The target is a DUF1934 domain-containing protein from Bacillales. Its binding site consists mostly of β-strands with adjoining loops, and mixes hydrophobic, polar and charged side chains.

Target sequence: MPDNQPHKYGVSITLASRYDGETSVLSVGGEAVQKGKQLYIRFEEPGQGPQGPEVSVRTTIKILEDELRIIRHGGVESEQSFQSGRRLPGFYRSPYTQFNLSTETSTLGISRQGRSLTAAWEYELYVYDEPSGQFAISLHIQEEP

Starting minibinder, 83 residues: MIIRVGNYTVNFRRLPRRRPRRRRPRFHVLVFDDRRPPPELIAVSDIEDADELAEFLRDNAGFSEEDIEEIVEEFERRLEEEQ

Backbone model:
């Protein structure tokens, strides 16, 4: 085994989703922390105005061998977890509303080459036990100099 | 039915009626924030008319009055087309 120390490095992150025939794409810079087989990706998006109330949403993507979790903090608090063949609990909370949700993931593929990583998954969102949307997500992480 | 305003998608799913002649159509309404994939569901409710929709968009999703007017006008237009 090479180095077991946590490694922190800069990354470019491309995250895309397909929902109801539409695709959205986010490209942003962030940080990765590699600790053994666990990869943590952290990034934020700027909020409205200069240092306004809750200026940004801070996102952590925790990637394990067969599991992916997306955690958002700041202006909202949320968590969604994905594992192939599993329906996992999550939540959303904001100043306006809060609710529990779950995500039933049909497929999750994670492929890693060096410090580059590609993940793709498909899931159905449930709110109050009602199917509430079908999504396909792709994630590409590339080390930046 | 889908109505898009800015970075938000408002999805309306018609609910089954229990008494067709006595009740107006009801909708299960979902609001997604499309800025951050995966799109984040930020509000969900059942509504029966434009007043309930406006209240929901204001109170549970935090839309501006300008955006609410745009969404409600389009909702009403599409309902009128169904007659």
């Amino acid at each position: 085994m090479p180095d077991n120390q946590p490694h922190k490095y800069g990354v470019s992150i491309t995250l895309a989703s397909r929902y109801d025939g539409e695709t959205s794409v986010l490209s942003v810079g962030g940080e990765a922390v590699q600790k053994g087989k666990q990869l943590y990706i952290r990034f934020e998006e700027p909020g409205q105005g200069p240092q306004g109330p809750e200026v940004s949403v801070r996102t952590t993507i925790k990637i394990l061998e067969d599991e992916l979790r997306i955690i958002r903090h700041g202006g909202v608090e949320s968590e969604q977890s994905f594992q192939s063949g599993r329906r996992l609990p999550g939540f959303y909370r904001s100043p306006y509303t809060q609710f529990n949700l779950s995500t039933e993931t049909s497929t999750l593929g994670i492929s890693r080459q060096g410090r580059s990583l590609t993940a793709a998954w498909e899931y159905e969102l449930y709110v109050y036990d009602e199917p509430s949307g079908q999504f396909a997500i792709s994630l590409h992480i590339q080390e930046e100099p | 039915m889908i109505i898009r305003v800015g970075n938000y998608t408002v999805n309306f799913r018609r609910l089954p009626r229990r008494r067709p002649r006595r009740r107006r159509p009801r909708f299960h309404v979902l609001v997604f924030d499309d800025r951050r994939p995966p799109p984040e569901l930020i509000a969900v409710s059942d509504i029966e008319d434009a007043d309930e929709l406006a209240e929901f968009l204001r109170d549970n999703a935090g839309f501006s009055e300008e955006d609410i007017e745009e969404i409600v006008e389009e909702f009403e237009r599409r309902l009128e087309e169904e007659q």

All structures and outcomes here are computed predictions, untested in the laboratory. Each candidate is built from and compared with the template, the best design so far. Swapped residues always belong to the binder, and the partners they touch to the target.

## Candidate 1

Problem: What follows from swapping arginine 13 to methionine and asparagine 60 to lysine? Arg13 hydrogen-bonds to the backbone of target Pro131, while Asn60 grazes Tyr96 and Thr97.

Solution: The pair is predicted to stabilize the complex, and this candidate becomes the template. Met13 rests against Ser132, and binder His28 gains contacts with Glu130 and Ser132. Lys60 remains peripheral, but neither swap can be credited alone.

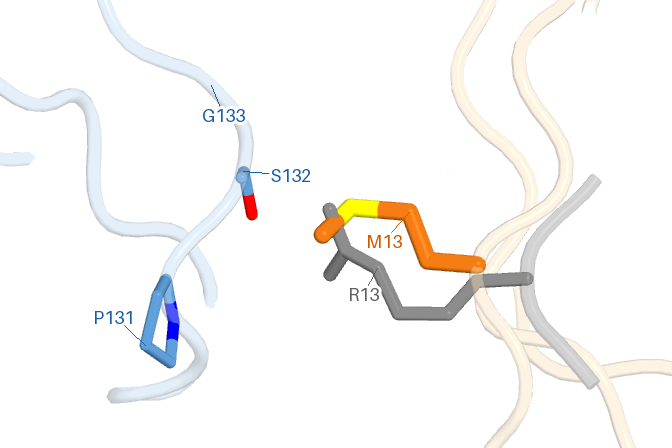
Arginine 13 to methionine near target Pro131 and Ser132, with the old side chain gray, the new one orange and target residues blue. These views use one predicted model apiece and draw its polar contacts as dashes; a bond that most other predictions lack is treated as absent in the text.

## Candidate 2

Problem: Leu15 brushes Glu130, while Arg36 lies against Glu45 and Arg72 and hydrogen-bonds to the Pro46 backbone. How do leucine 15 to aspartate and arginine 36 to histidine fare?

Solution: They are predicted to destabilize the complex. His36 hydrogen-bonds to Glu45, but Asp15 brings a negative charge near Glu130, which may repel it.

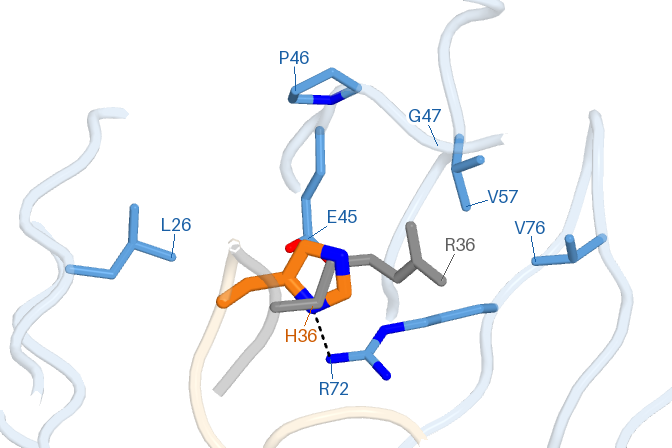
Arginine 36 to histidine near target Glu45, Pro46 and Arg72.

## Candidate 3

Problem: In a binder loop, Arg35 touches Pro46, hydrogen-bonds to the Gln48 backbone and forms a salt bridge with Glu54. What does arginine 35 to phenylalanine do?

Solution: The prediction is a destabilized complex. Phe35 only skims Glu45 and Pro46, and its ring probably cannot compensate for the lost polar bonds.

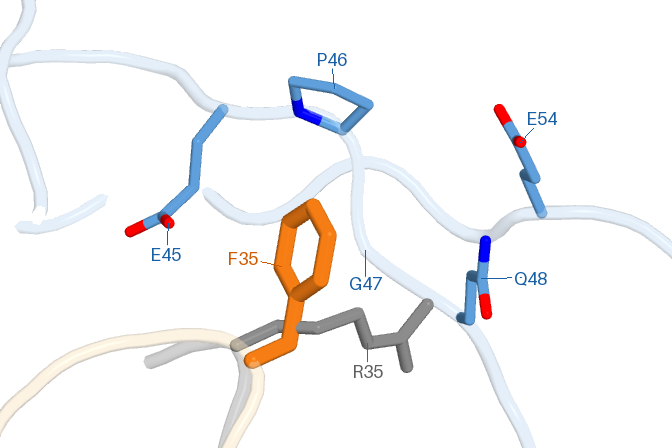
Arginine 35 to phenylalanine near target Pro46, Gln48 and Glu54.

## Candidate 4

Problem: In the binder's first helix, Lys60 grazes Tyr96 and Thr97, and Ala61 grazes Gly49 and Pro50. What about lysine 60 to histidine with alanine 61 to aspartate?

Solution: This is predicted to destabilize the complex greatly. Neither new residue keeps a steady contact, and binder Tyr8, His28 and Arg35 lose packing, suggesting a wider shift in the fit.

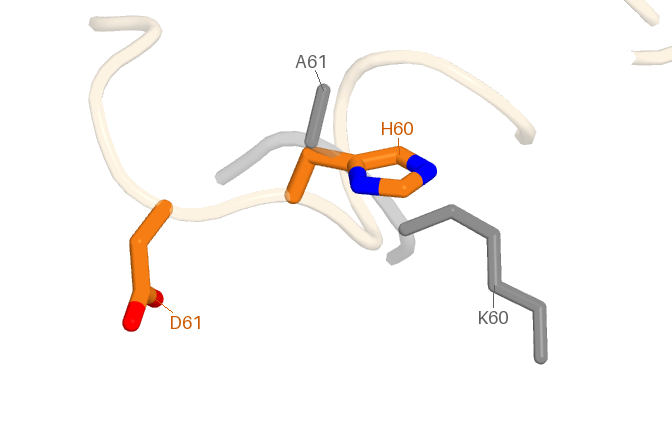
Lysine 60 to histidine and alanine 61 to aspartate, with the old binder overlaid on the new pose.

## Candidate 5

Problem: Leu30, on the binder's third strand, leans on Ser132. What happens on swapping leucine 30 to serine?

Solution: The swap is predicted to destabilize the complex. Ser30 hardly reaches Ser132, and binder Met13 trades Ser132 for Pro131. Packing around Ser132 seems to be lost with no bond to replace it.

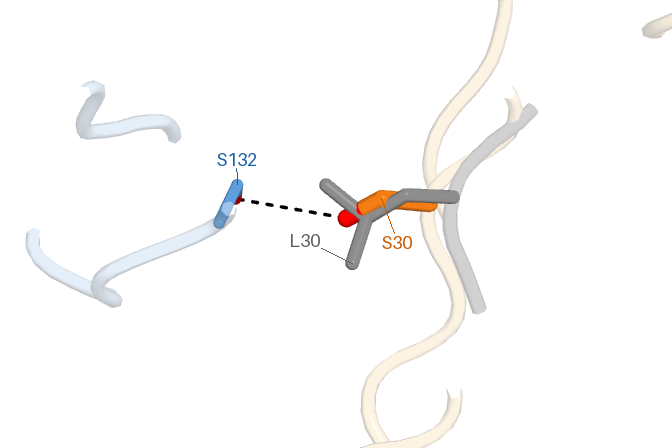
Leucine 30 to serine beside target Ser132.

## Candidate 6

Problem: Leu30 touches Ser132, and Arg35 engages Pro46, Gln48 and Glu54. How does leucine 30 to isoleucine with arginine 35 to serine compare?

Solution: Destabilization is predicted. Ile30 keeps its partner, but Ser35 only brushes Pro46, so the missing arginine bonds are a plausible cause.

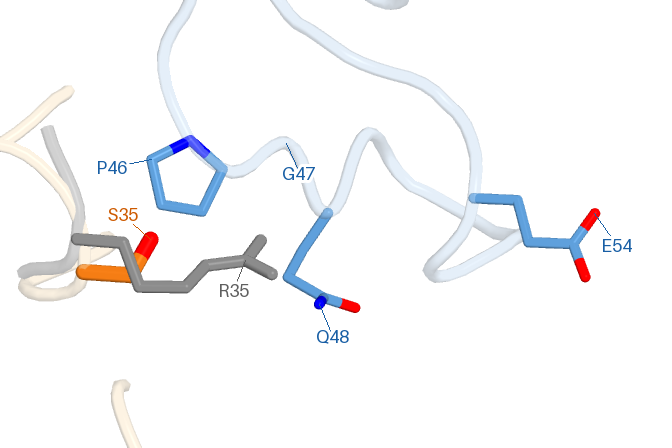
Arginine 35 to serine near target Pro46, Gln48 and Glu54.

## Candidate 7

Problem: The swaps are methionine 13 to arginine, histidine 28 to phenylalanine, proline 37 to valine and isoleucine 68 to alanine. Met13 touches Ser132; His28, Glu130 and Ser132; Pro37, Leu15, Leu26 and Arg72; and Ile68, nothing steadily. What results?

Solution: Together they are predicted to stabilize the complex, and all enter the template. Arg13 regains its Pro131 bond, and Phe28 lies against Tyr128 and Glu130. Val37 adds packing with Ala16, Ser17 and Ser24 and a backbone hydrogen bond to Glu45, probably through the amide hydrogen that proline lacks. Ala68 has no steady partner, and each swap's share is unknown.

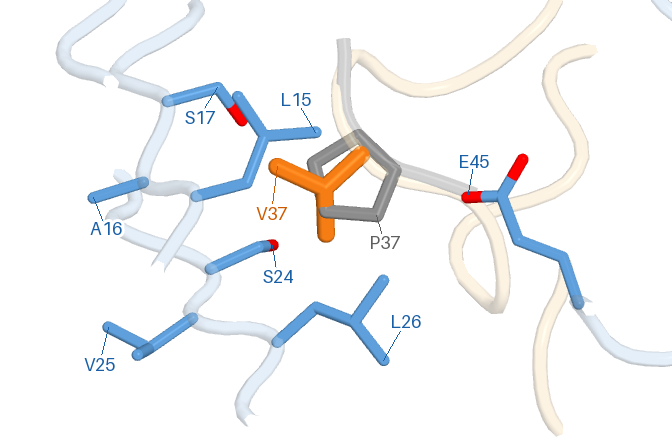
Proline 37 to valine among target Leu15, Ser17, Leu26 and Glu45.

## Candidate 8

Problem: On the binder's fourth strand, Glu40 forms a salt bridge with Arg72, hydrogen-bonds to Ser78 and touches Tyr92. Ala61 grazes Gly49 and Pro50. What do glutamate 40 to alanine and alanine 61 to proline do?

Solution: They are predicted to destabilize the complex severely. Pro61 meets Pro50, but Ala40 loses all the glutamate's partners. That loss may be compounded by proline straining the helix.

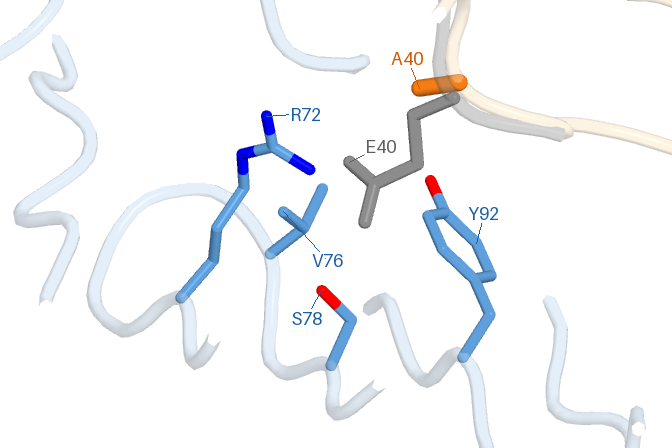
Glutamate 40 to alanine near target Arg72, Ser78 and Tyr92.

## Candidate 9

Problem: Arg35 pairs with Glu54, and Glu40 with Arg72. What comes of arginine 35 to tryptophan and glutamate 40 to tyrosine?

Solution: A large destabilization is predicted. Trp35 contacts Pro46 and Gln48, while Tyr40 hydrogen-bonds to Arg72 and touches Val76 and Tyr92. Aromatic packing appears a poor substitute for the salt bridges.

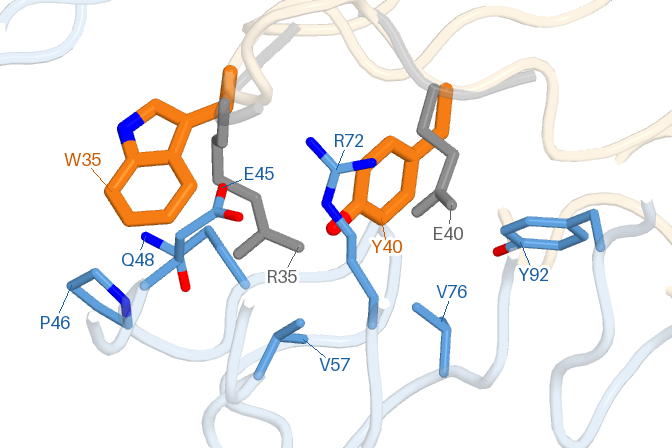
Arginine 35 to tryptophan and glutamate 40 to tyrosine near target Pro46, Gln48, Arg72 and Tyr92.

## Candidate 10

Problem: Tyr8 contacts Gly49 and Pro50; Leu41, Phe99, Leu125 and Val127; Ile42, Tyr92; and Lys60, Thr97. How do tyrosine 8 to tryptophan, leucine 41 to phenylalanine, isoleucine 42 to valine and lysine 60 to arginine fare?

Solution: The set is predicted to destabilize the complex greatly. Phe41 and Val42 keep the same partners, but Trp8 disengages, Arg60 makes only light contact, and binder Phe28 loses Tyr128 and Glu130. The larger rings may disturb the fit.

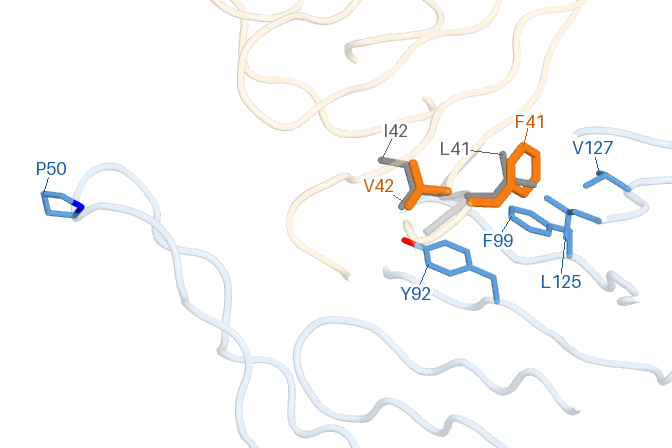
Leucine 41 to phenylalanine and isoleucine 42 to valine near target Tyr92, Phe99 and Leu125.

## Candidate 11

Problem: Arg36 lies against Glu45 and the like-charged Arg72, and hydrogen-bonds to the Pro46 and Gly47 backbone. What does arginine 36 to leucine do?

Solution: Predicted stability is about unchanged, and the template stays. Leu36 nestles against Glu45, Val57 and Arg72. Added packing and relief from repulsion may offset the lost hydrogen bonds.

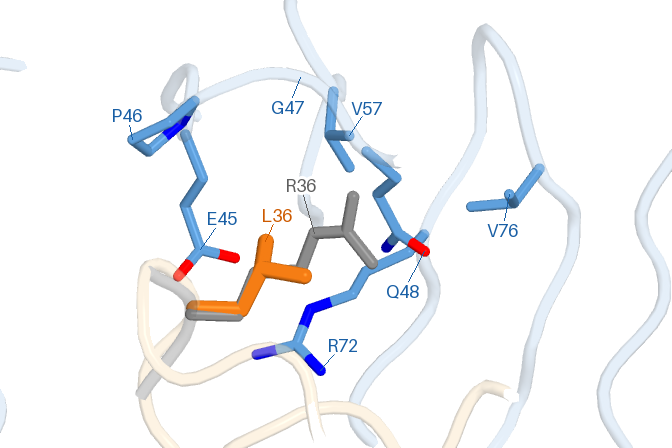
Arginine 36 to leucine near target Glu45, Val57 and Arg72.

## Candidate 12

Problem: Glu40 engages Arg72, Ser78 and Tyr92. What is the effect of glutamate 40 to lysine?

Solution: This swap alone is predicted to destabilize the complex severely. Lys40 finds no steady partner, probably because a positive side chain cannot pair with Arg72 and is repelled by it.

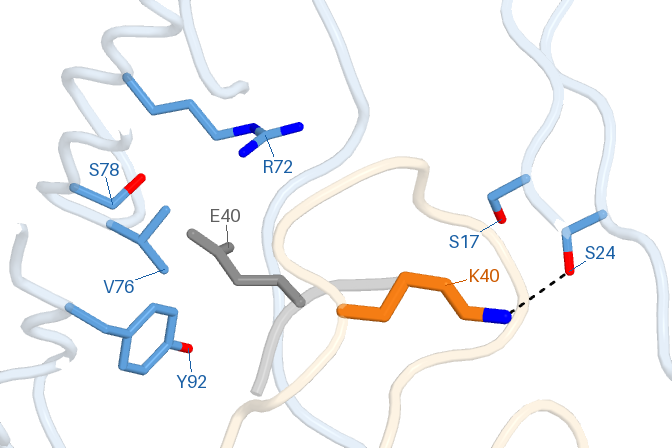
Glutamate 40 to lysine near target Arg72, Ser78 and Tyr92.

## Candidate 13

Problem: Tyr8 touches Gly49 and Pro50; Leu30, Ser132; Arg36, Glu45 through Gly47 and Arg72; and Leu41, Phe99, Leu125 and Val127. What about tyrosine 8 to asparagine, leucine 30 to glutamate, arginine 36 to lysine and leucine 41 to isoleucine?

Solution: The combination is predicted to destabilize the complex. Glu30 hydrogen-bonds to Ser132 and Lys36 reaches Val57. These gains may be outweighed as Asn8 loses Gly49, Ile41 loses Val127 and position 36 gives up its hydrogen bonds.

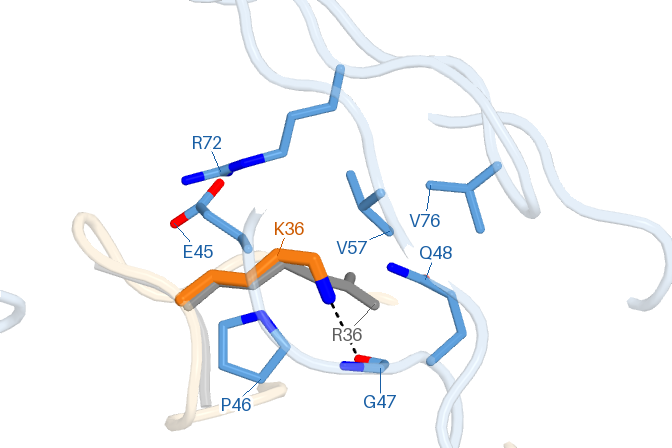
Arginine 36 to lysine near target Glu45, Val57 and Arg72.

## Candidate 14

Problem: Arg35 and Glu40 form salt bridges with Glu54 and Arg72, respectively. What follows from arginine 35 to glutamate and glutamate 40 to leucine?

Solution: The complex is predicted to be destabilized. Glu35 merely skims Pro46 through Gln48, and Leu40 retains only Tyr92. The broken charge pairs are the likely reason.

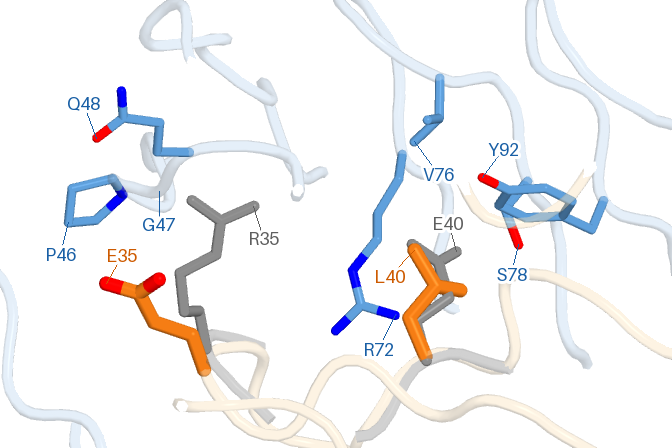
Arginine 35 to glutamate and glutamate 40 to leucine near target Pro46, Arg72 and Tyr92.

## Candidate 15

Problem: Arg35 and Arg36 engage the target around Pro46, Ala43 grazes Thr97 and Phe99, and Arg58 grazes Tyr96. How do arginine 35 to histidine, arginine 36 to leucine, alanine 43 to asparagine and arginine 58 to phenylalanine fare?

Solution: They are predicted to destabilize the complex greatly. The binder cannot be placed reliably, so contacts offer no explanation.

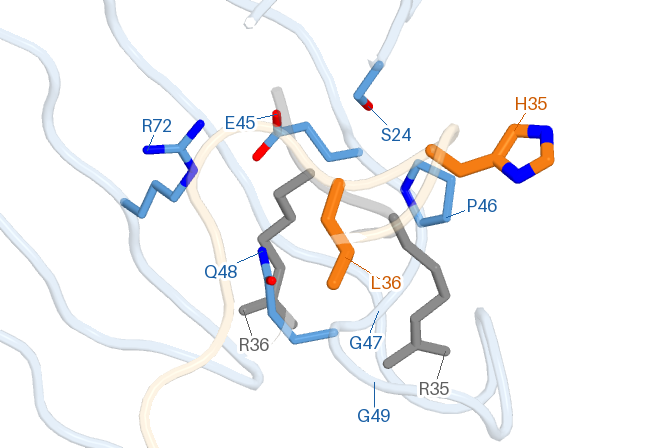
Arginine 35 to histidine and arginine 36 to leucine near target Glu45, Pro46 and Arg72.

## Candidate 16

Problem: Arg13 bonds to Pro131, Val44 touches Phe99, Val127 and Tyr128, Phe63 touches Pro50, and Asp67 has no steady partner. What results from arginine 13 to tryptophan, valine 44 to leucine, phenylalanine 63 to glutamine and aspartate 67 to asparagine?

Solution: Destabilization of the complex is predicted. Trp13 meets Glu130 and Ser132, but Leu44 loses Val127. Neither Gln63 nor binder Tyr8 now holds Pro50, so a looser grip on that target loop may contribute.

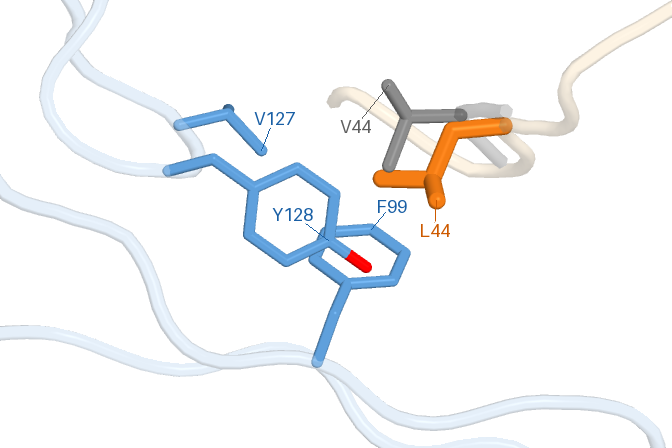
Valine 44 to leucine near target Phe99, Val127 and Tyr128.

## Candidate 17

Problem: Ile3 has no steady partner, Pro39 touches Phe135, Glu40 pairs with Arg72, and Leu41 meets Phe99, Leu125 and Val127. What do isoleucine 3 to arginine, proline 39 to asparagine, glutamate 40 to glycine and leucine 41 to isoleucine do?

Solution: These swaps are predicted to destabilize the complex sharply. Asn39 gains hydrogen bonds to Gln80 and Tyr123, but Gly40 disengages and Ile41 loses Val127. The missing salt bridge and a more flexible backbone could both matter.

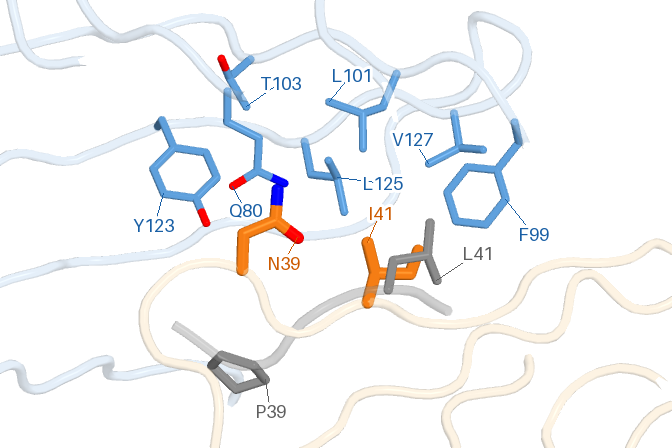
Proline 39 to asparagine and leucine 41 to isoleucine near target Gln80, Phe99, Tyr123 and Leu125.

## Candidate 18

Problem: Tyr8 touches Pro50 and bonds to the Gly49 backbone, while Arg35 engages Pro46, Gly47 and Glu54. How does tyrosine 8 to glutamate with arginine 35 to histidine compare?

Solution: The pair is predicted to destabilize the complex. Glu8 rests on Pro50 and His35 on Gln48, but the polar bonds at both positions disappear, which probably explains the decline.

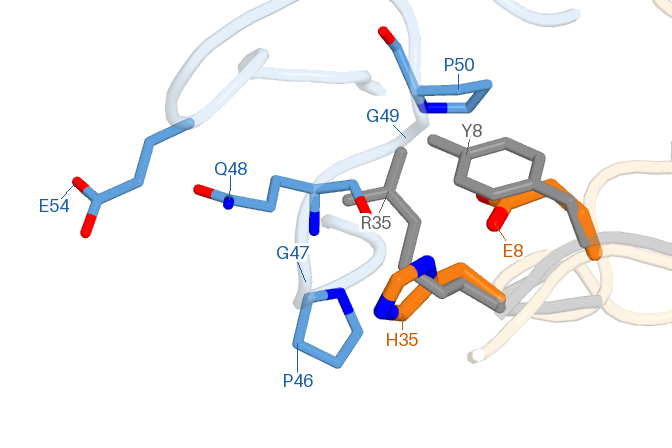
Tyrosine 8 to glutamate and arginine 35 to histidine near target Gln48, Pro50 and Glu54.

## Candidate 19

Problem: Leu30 still leans on Ser132. What does leucine 30 to serine do in the current template?

Solution: Here it is predicted to stabilize the complex, and it is kept. Ser30 now hydrogen-bonds to Ser132, while binder Thr9, Arg13 and Phe32 gain packing with Tyr19, Pro131 and Ser132, respectively. Binder Arg13 and Phe28, absent in Candidate 5, may help position the serine.

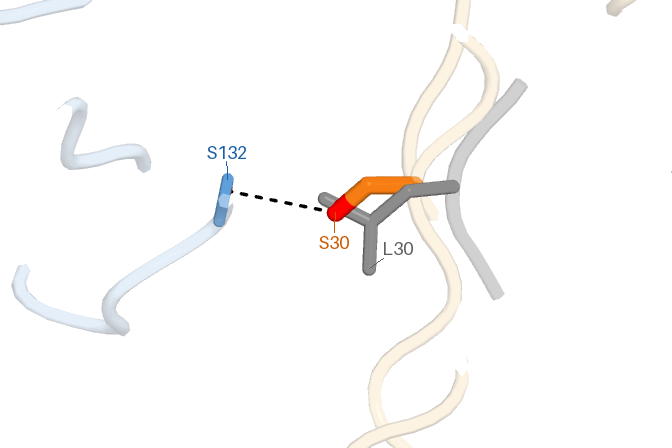
Leucine 30 to serine beside target Ser132.

## What the target wants

Candidate 19 is the best design overall, with a confidently modelled interface and a complex predicted to be far more stable than at the start. It carries histidine 28 to phenylalanine, leucine 30 to serine, proline 37 to valine, asparagine 60 to lysine and isoleucine 68 to alanine.

Final sequence: MIIRVGNYTVNFRRLPRRRPRRRRPRFFVSVFDDRRVPPELIAVSDIEDADELAEFLRDKAGFSEEDAEEIVEEFERRLEEEQ

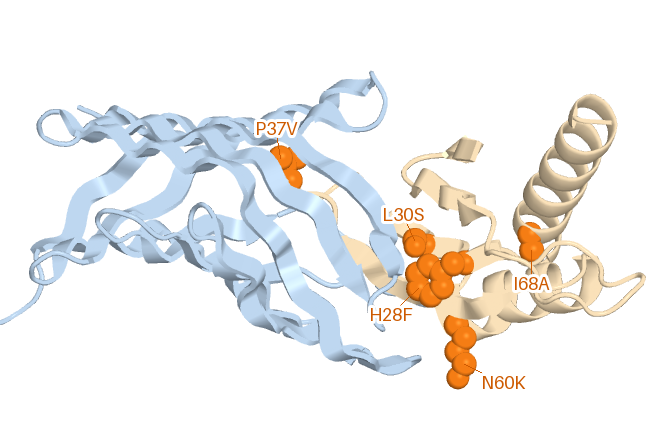
The final complex, with the target pale blue, the binder pale orange and side chains that differ from the start as orange spheres.

The predictions most clearly favor glutamate at binder position 40, facing target Arg72, Ser78 and Tyr92. They also favor arginine at 35, which hydrogen-bonds to the target backbone around Gln48, although its Glu54 salt bridge is absent from the final model. Position 36 accepts leucine about as well as arginine.

Hydrophobic binder residues carry much of the remaining interface. Val37 meets target Leu15 and Leu26, Pro38 meets Ile70 and Ile137, and Phe28, Phe32, Leu41 and Val44 cover the patch around Phe99, Leu125 and Val127. Val37 and Phe28 are supported only as part of a group, and the others were never swapped alone. Serine at 30 is favored where its surroundings let it hydrogen-bond to Ser132.

The predictions argue against removing the charge at 35 or 40, and especially against reversing it at 40. Combined swaps also suggest avoiding acidic residues near target Glu130 and changes that pull binder Tyr8 or Phe63 away from target Pro50.